Interviewer: How does a nanobody grip a site where greasy helix and strand side chains lie among asparagines, an arginine and exposed backbone? The target is a ferrous iron transporter FeoA-like domain-containing protein from Eubacteriales.

The target sequence is: MEGVGCMPLTMAREGEENVIKKIGGREETRQFLENLGFVSGGTVTVISEINGNMIVNVKDSRVAIGKDMANHIMV

The starting nanobody is: QVQLVESGGGLVQAGGSLRLSCAASGIELEYFNTAWYRQDPGKQRALVARISHTGSTDYDDSVKGRFTISRDNAKNTVHLQMNSLKPEDTAVYYCNAAVVAGPDEYWGQGTQVTVSS

Modelled complex:
């Protein structure tokens, strides 16, 4: 049972605060997302979805990210 | 529906100034990285200036000290102040908004800037 209690951010409900469990993907992608504030043990909330992009709140900041990137954020 | 609309272009004499504006609807520019690109006649689009979601700016070397990019979050606009214009600045200027993480981006229709000698 791999991934029990773990889902990509793209499956989270709007307004639901989640704790980040891990950041997937290549090292470059992980480093990039971590520099934006997406870190294991941190929180993230999906605010809205616009044209296939997600507005998310992380570290008190709202940023637009693509679904492929959000799929690397496991909550 | 996401839309970026540029304005403020026109004909100006060398040494003059123009202020380009880009108004966004359907997105809040504050959550995106935004930029101005130019397209010369017969050439591909090239980056002129960018402003990140945190407000950090970067400029092509040819425009440093002459152009200033800024974002007005309350009006949902991004601007390019163009000073000391030269004939080689003649191009179509495009507004661009890109997600902070990922490949998606939006473009305006462009506004013509023509600098005469």

Designer: It has to cover the nonpolar surface while finding partners for the polar groups it buries. Every structure and binding effect here is computed, and none is measured. Numbering runs sequentially along each chain, without an antibody scheme.

At the start, binder Y31 in CDR1 lies against target I55, R62 and V63, and binder H53 in CDR2 meets V63. In CDR3, V99, V100 and A101 cover target F32, L36, N53, V63, A64, I65 and M69. Binder Y31 and V100 form backbone hydrogen bonds with target A64, as A101 does with G66. Each design is compared with the baseline, the best one so far.

Interviewer: Is Y31H+A101G predicted to bind worse than the baseline?

Designer: Yes, far worse, and no reliable pose emerges. Histidine offers less surface than tyrosine to target I55, R62 and V63, while glycine removes the methyl group facing target F32, I65 and M69. Either loss could be responsible.

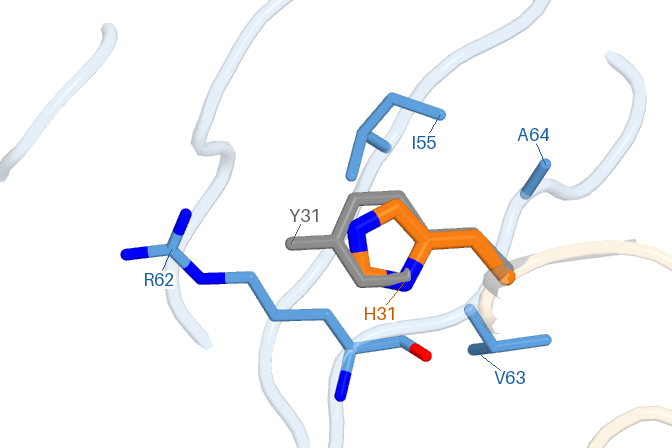
Y31H beside target I55, R62, V63 and A64, with the old side chain gray, the new one orange and target residues blue. Dashes in these pictures mark polar contacts in a single prediction; the discussion ignores those that don't recur across predictions.

Interviewer: How does H53F stack up on predicted binding?

Designer: Roughly level, so the baseline stays. Histidine in CDR2 touches target V63, and phenylalanine also reaches L36. A nonpolar ring suits those neighbours, but the added contact brings no clear gain.

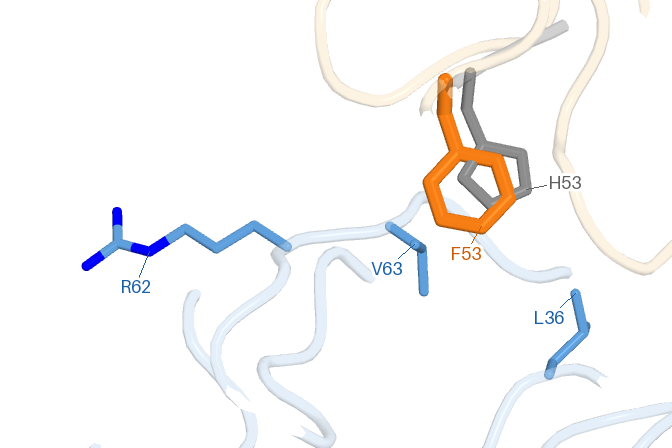
H53F with target L36, R62 and V63.

Interviewer: What verdict do the predictions give Y31L?

Designer: Unfavourable; binding drops sharply. Leucine keeps the contacts with target I55, R62 and V63 and the backbone bond to A64, and binder E28 even gains a salt bridge to R62. The contacts don't explain the drop, though tyrosine's broad ring may cover this patch better.

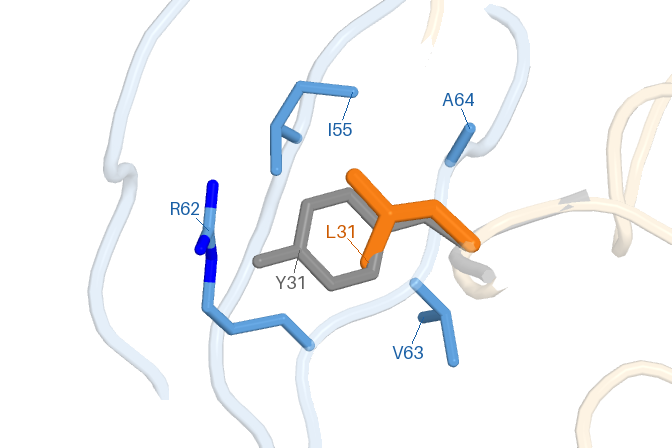
Y31L with target I55, R62, V63 and A64.

Interviewer: How does I27K compare with the baseline in predicted affinity?

Designer: It falls far short. This CDR1 isoleucine only grazes target I50, whereas lysine rests against it and hydrogen-bonds to target S48. Bringing a charge beside a greasy residue may cost more than that bond returns.

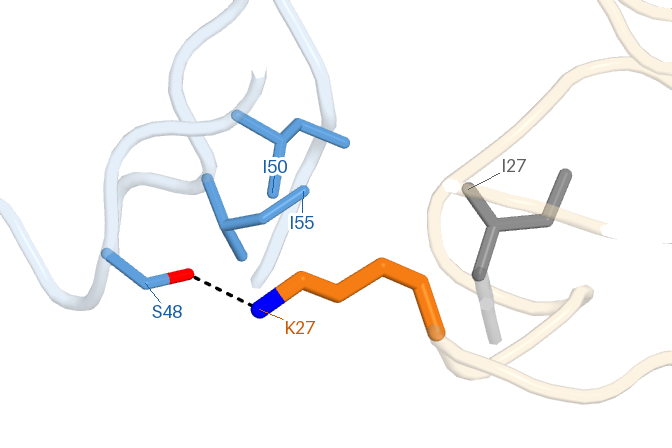
I27K with target S48, I50 and I55.

Interviewer: Is G26A+A101R expected to bind worse?

Designer: Yes, much worse, with no dependable pose. Binder G26 in CDR1 only skims target I50, while A101 sits among target F32, I65 and M69. A long, charged arginine seems ill suited there, but the two edits can't be separated.

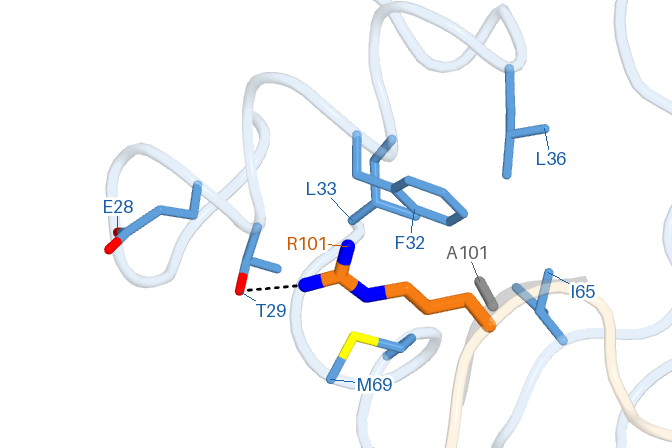
A101R with target F32, L33, L36, I65, M69 and nearby residues.

Interviewer: Where does the binder edit F32Y stand on modelled binding?

Designer: Ahead, and it becomes the baseline. Both rings rest on target A64 from CDR1, and binder D104 loses its hydrogen bond to target N53. The added hydroxyl may suit a partly exposed position, but the contacts don't account for the gain.

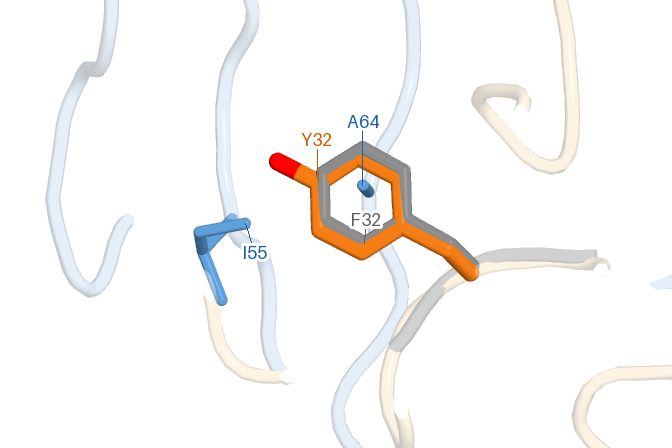
Binder F32Y with target I55 and A64.

Interviewer: What is the computed verdict on G102I?

Designer: Strongly unfavourable, and the pose becomes uncertain. This CDR3 glycine just brushes target M69. A branched side chain may crowd the site or forbid a backbone turn that glycine allows.

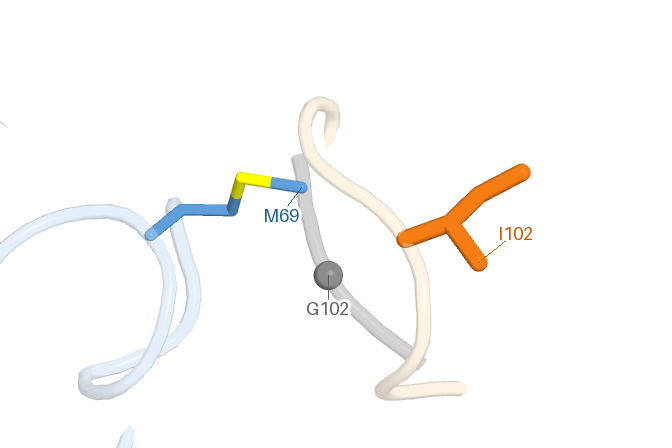
G102I beside target M69.

Interviewer: How does G26W+H53L compare in expected affinity?

Designer: It falls well short. Tryptophan hardly reaches target I50, just like glycine, and leucine keeps histidine's contact with V63. Binder Y32 and D104 gain hydrogen bonds to target N53, but D104 stops packing against it and binder V100 leaves target L36. Looser CDR3 packing may matter, though neither edit can be singled out.

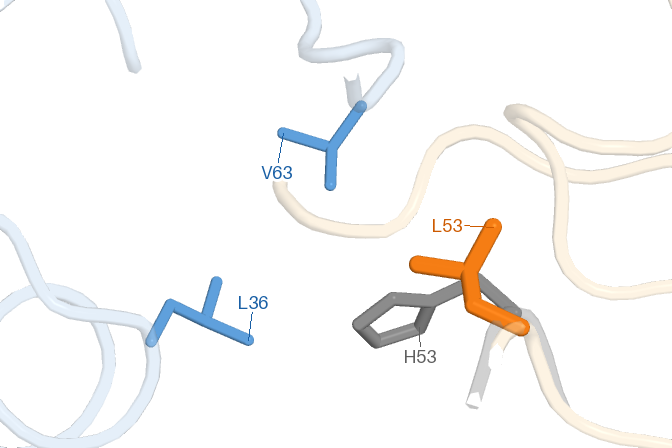
H53L with target L36 and V63.

Interviewer: Is I27D+V99F predicted to be worse than the baseline?

Designer: Yes, by a wide margin, and no convincing pose appears. Aspartate puts a charge near target I50. Phenylalanine may be too bulky for the place valine fills against target N53, A64 and I65. Either could be the cause.

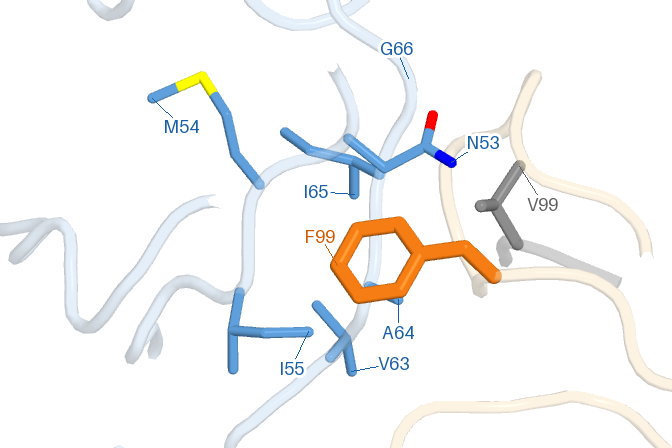
V99F laid onto the earlier design's pose, with target N53, I55, A64, I65 and nearby residues.

Interviewer: How does T54D+D104S stack up in the predictions?

Designer: Ahead, so both edits join the baseline. Binder position 54 in CDR2 has no lasting target contact before or after. In CDR3, D104 only leans on target N53, whereas serine hydrogen-bonds to it, and binder Y106 gains a hydrogen bond to target N51. A small neutral hydroxyl plausibly suits this asparagine-rich edge, although T54D may contribute indirectly.

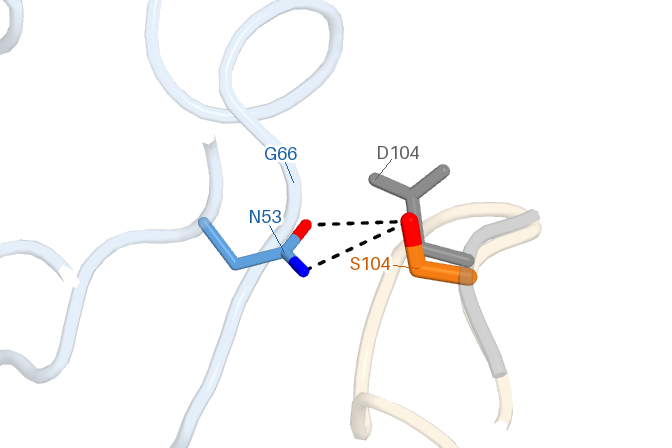
D104S with target N53 and G66.

Interviewer: What verdict does A101I get for predicted binding?

Designer: Unfavourable; it falls steeply. Isoleucine keeps alanine's contacts with target F32, I65 and M69 and the backbone bond to G66, and adds L33, L36 and F38. Binder Y106 gains a hydrogen bond to target N53, while binder Y32 loses touch with I55. I infer that the larger side chain strains the fit, despite its extra contacts.

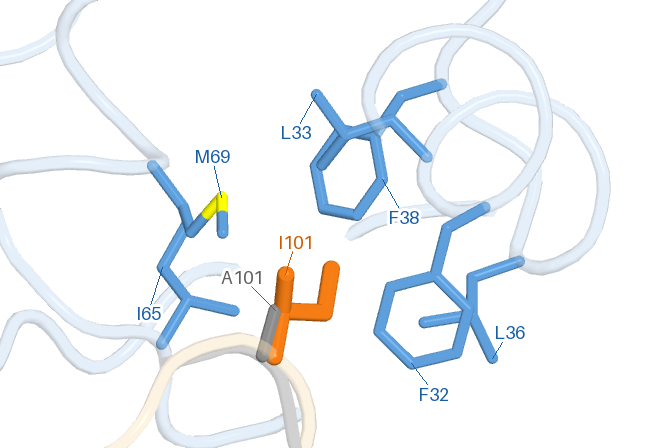
A101I with target F32, L33, L36, F38, I65 and M69.

Interviewer: How does E30D+V99I compare in modelled affinity?

Designer: It outperforms the baseline and replaces it. Either acid at CDR1 position 30 only grazes target R62. Isoleucine meets target N53, A64 and I65 as valine does, and binder Y32 loses contact with I55. The extra carbon might fill space better, but the contacts don't show which edit helps.

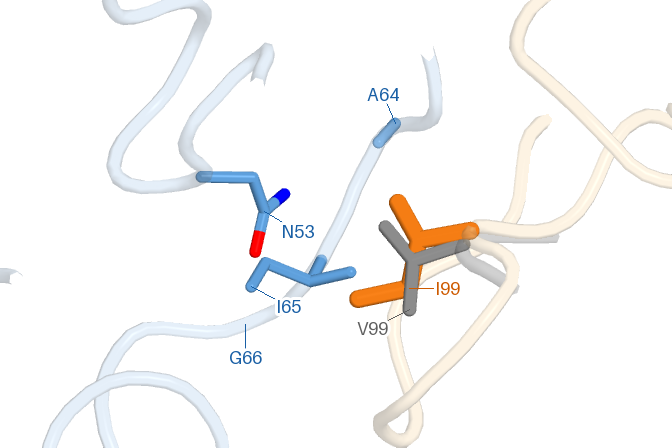
V99I with target N53, A64, I65 and G66.

Interviewer: Is Y32F+H53F in the binder computed to bind worse?

Designer: Yes, far worse. Position 32 still rests on target A64, and F53 again adds L36 to V63, while binder I27 comes away from target I50. Since H53F alone is neutral on the starting design and F32Y helps there, I suspect the missing hydroxyl, though the combination could also matter.

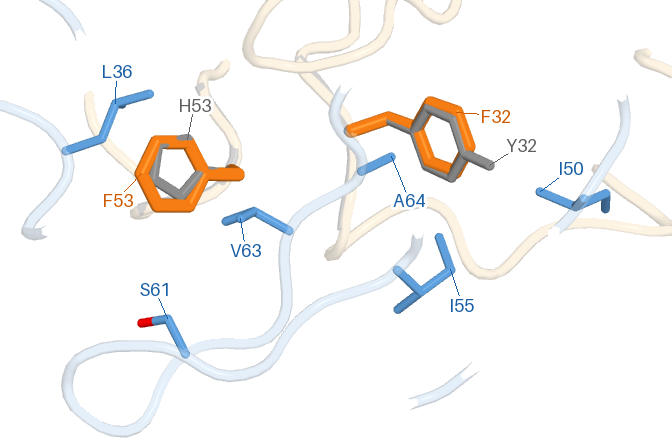
Binder H53F and Y32F with target L36, I50, I55, S61, V63 and A64.

Interviewer: Where does Y31D+I99F stand on expected binding?

Designer: Far behind, with no trustworthy pose. Aspartate replaces the ring covering target I55, R62 and V63 with a small charged group, and phenylalanine again brings bulk toward N53, A64 and I65. Both are plausible liabilities.

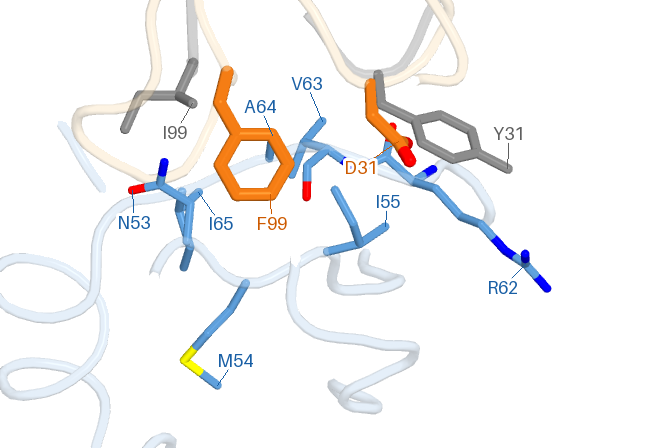
Y31D and I99F laid onto the earlier design's pose, with target N53, I55, R62, V63, A64, I65 and a neighbouring residue.

Interviewer: What is the predicted verdict on I99V+E105D?

Designer: Neutral; binding is about flat, and the baseline stays. Valine keeps isoleucine's contacts with target N53, A64 and I65, and neither acid at CDR3 position 105 holds a target contact. Both branched residues seem acceptable at 99, which cautions against crediting V99I alone for the earlier gain.

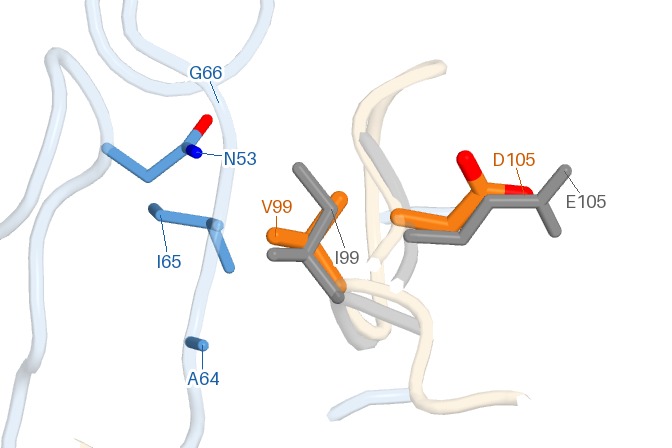
I99V and E105D, with target N53, A64, I65 and G66.

Interviewer: How does G26P+Y31V compare in predicted affinity?

Designer: It falls far short. Proline, like glycine, scarcely meets target I50. Valine retains tyrosine's partners I55, R62 and V63 and the backbone bond to A64, and binder E28 gains a salt bridge to R62. This echoes Y31L, suggesting the ring is missed, but proline may also distort the loop.

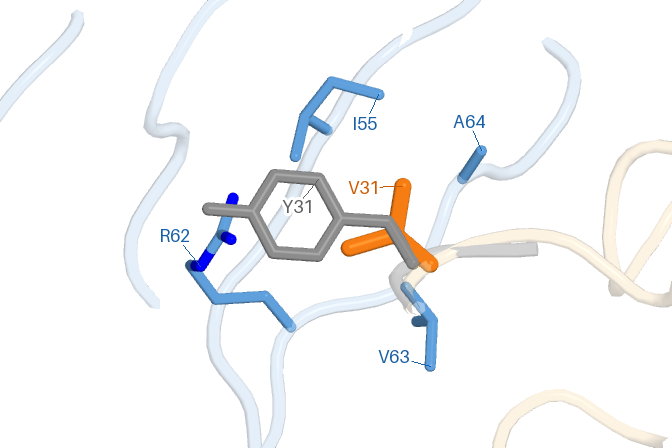
Y31V with target I55, R62, V63 and A64.

Interviewer: Which design comes out best overall?

Designer: The one carrying E30D+F32Y+T54D+V99I+D104S. It is predicted to bind far better than the start, with a confidently modelled interface.

Its sequence is: QVQLVESGGGLVQAGGSLRLSCAASGIELDYYNTAWYRQDPGKQRALVARISHDGSTDYDDSVKGRFTISRDNAKNTVHLQMNSLKPEDTAVYYCNAAIVAGPSEYWGQGTQVTVSS

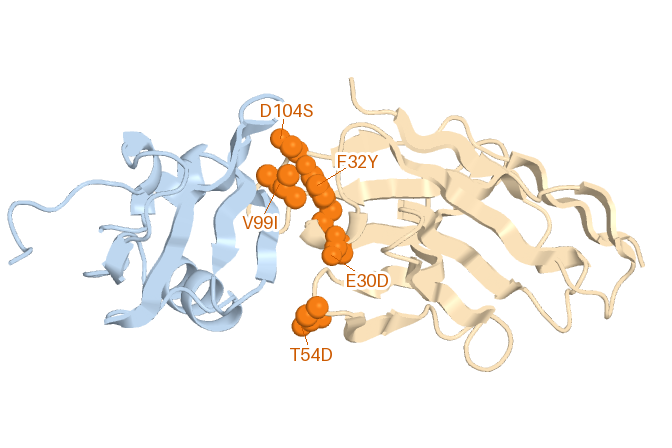
The final complex, with the target pale blue, the binder pale orange and side chains that differ from the start as orange spheres.

Interviewer: So what does this target want from a binder?

Designer: The predictions favor backbone pairing, from binder Y31 and V100 to target A64 and from A101 to G66, surrounded by closely fitting side chains. In CDR1 they favor tyrosine at 31 over target I55, R62 and V63, tyrosine at 32 on A64, and isoleucine at 27 beside I50. In CDR3 they favor isoleucine or valine at 99, valine at 100 against target L36 and V63, alanine at 101 and glycine at 102. At the polar edge, the preferred design has binder S104 and Y106 hydrogen-bonding to target N53 and N51. Binder position 53 keeps histidine, with phenylalanine tolerated in the starting design.

They argue against replacing Y31, putting a charge at 27 or enlarging 101 or 102. Phenylalanine at 99 and replacements for G26 also look risky, though they appear only in paired edits. Extra contacts alone do not promise better predicted binding here.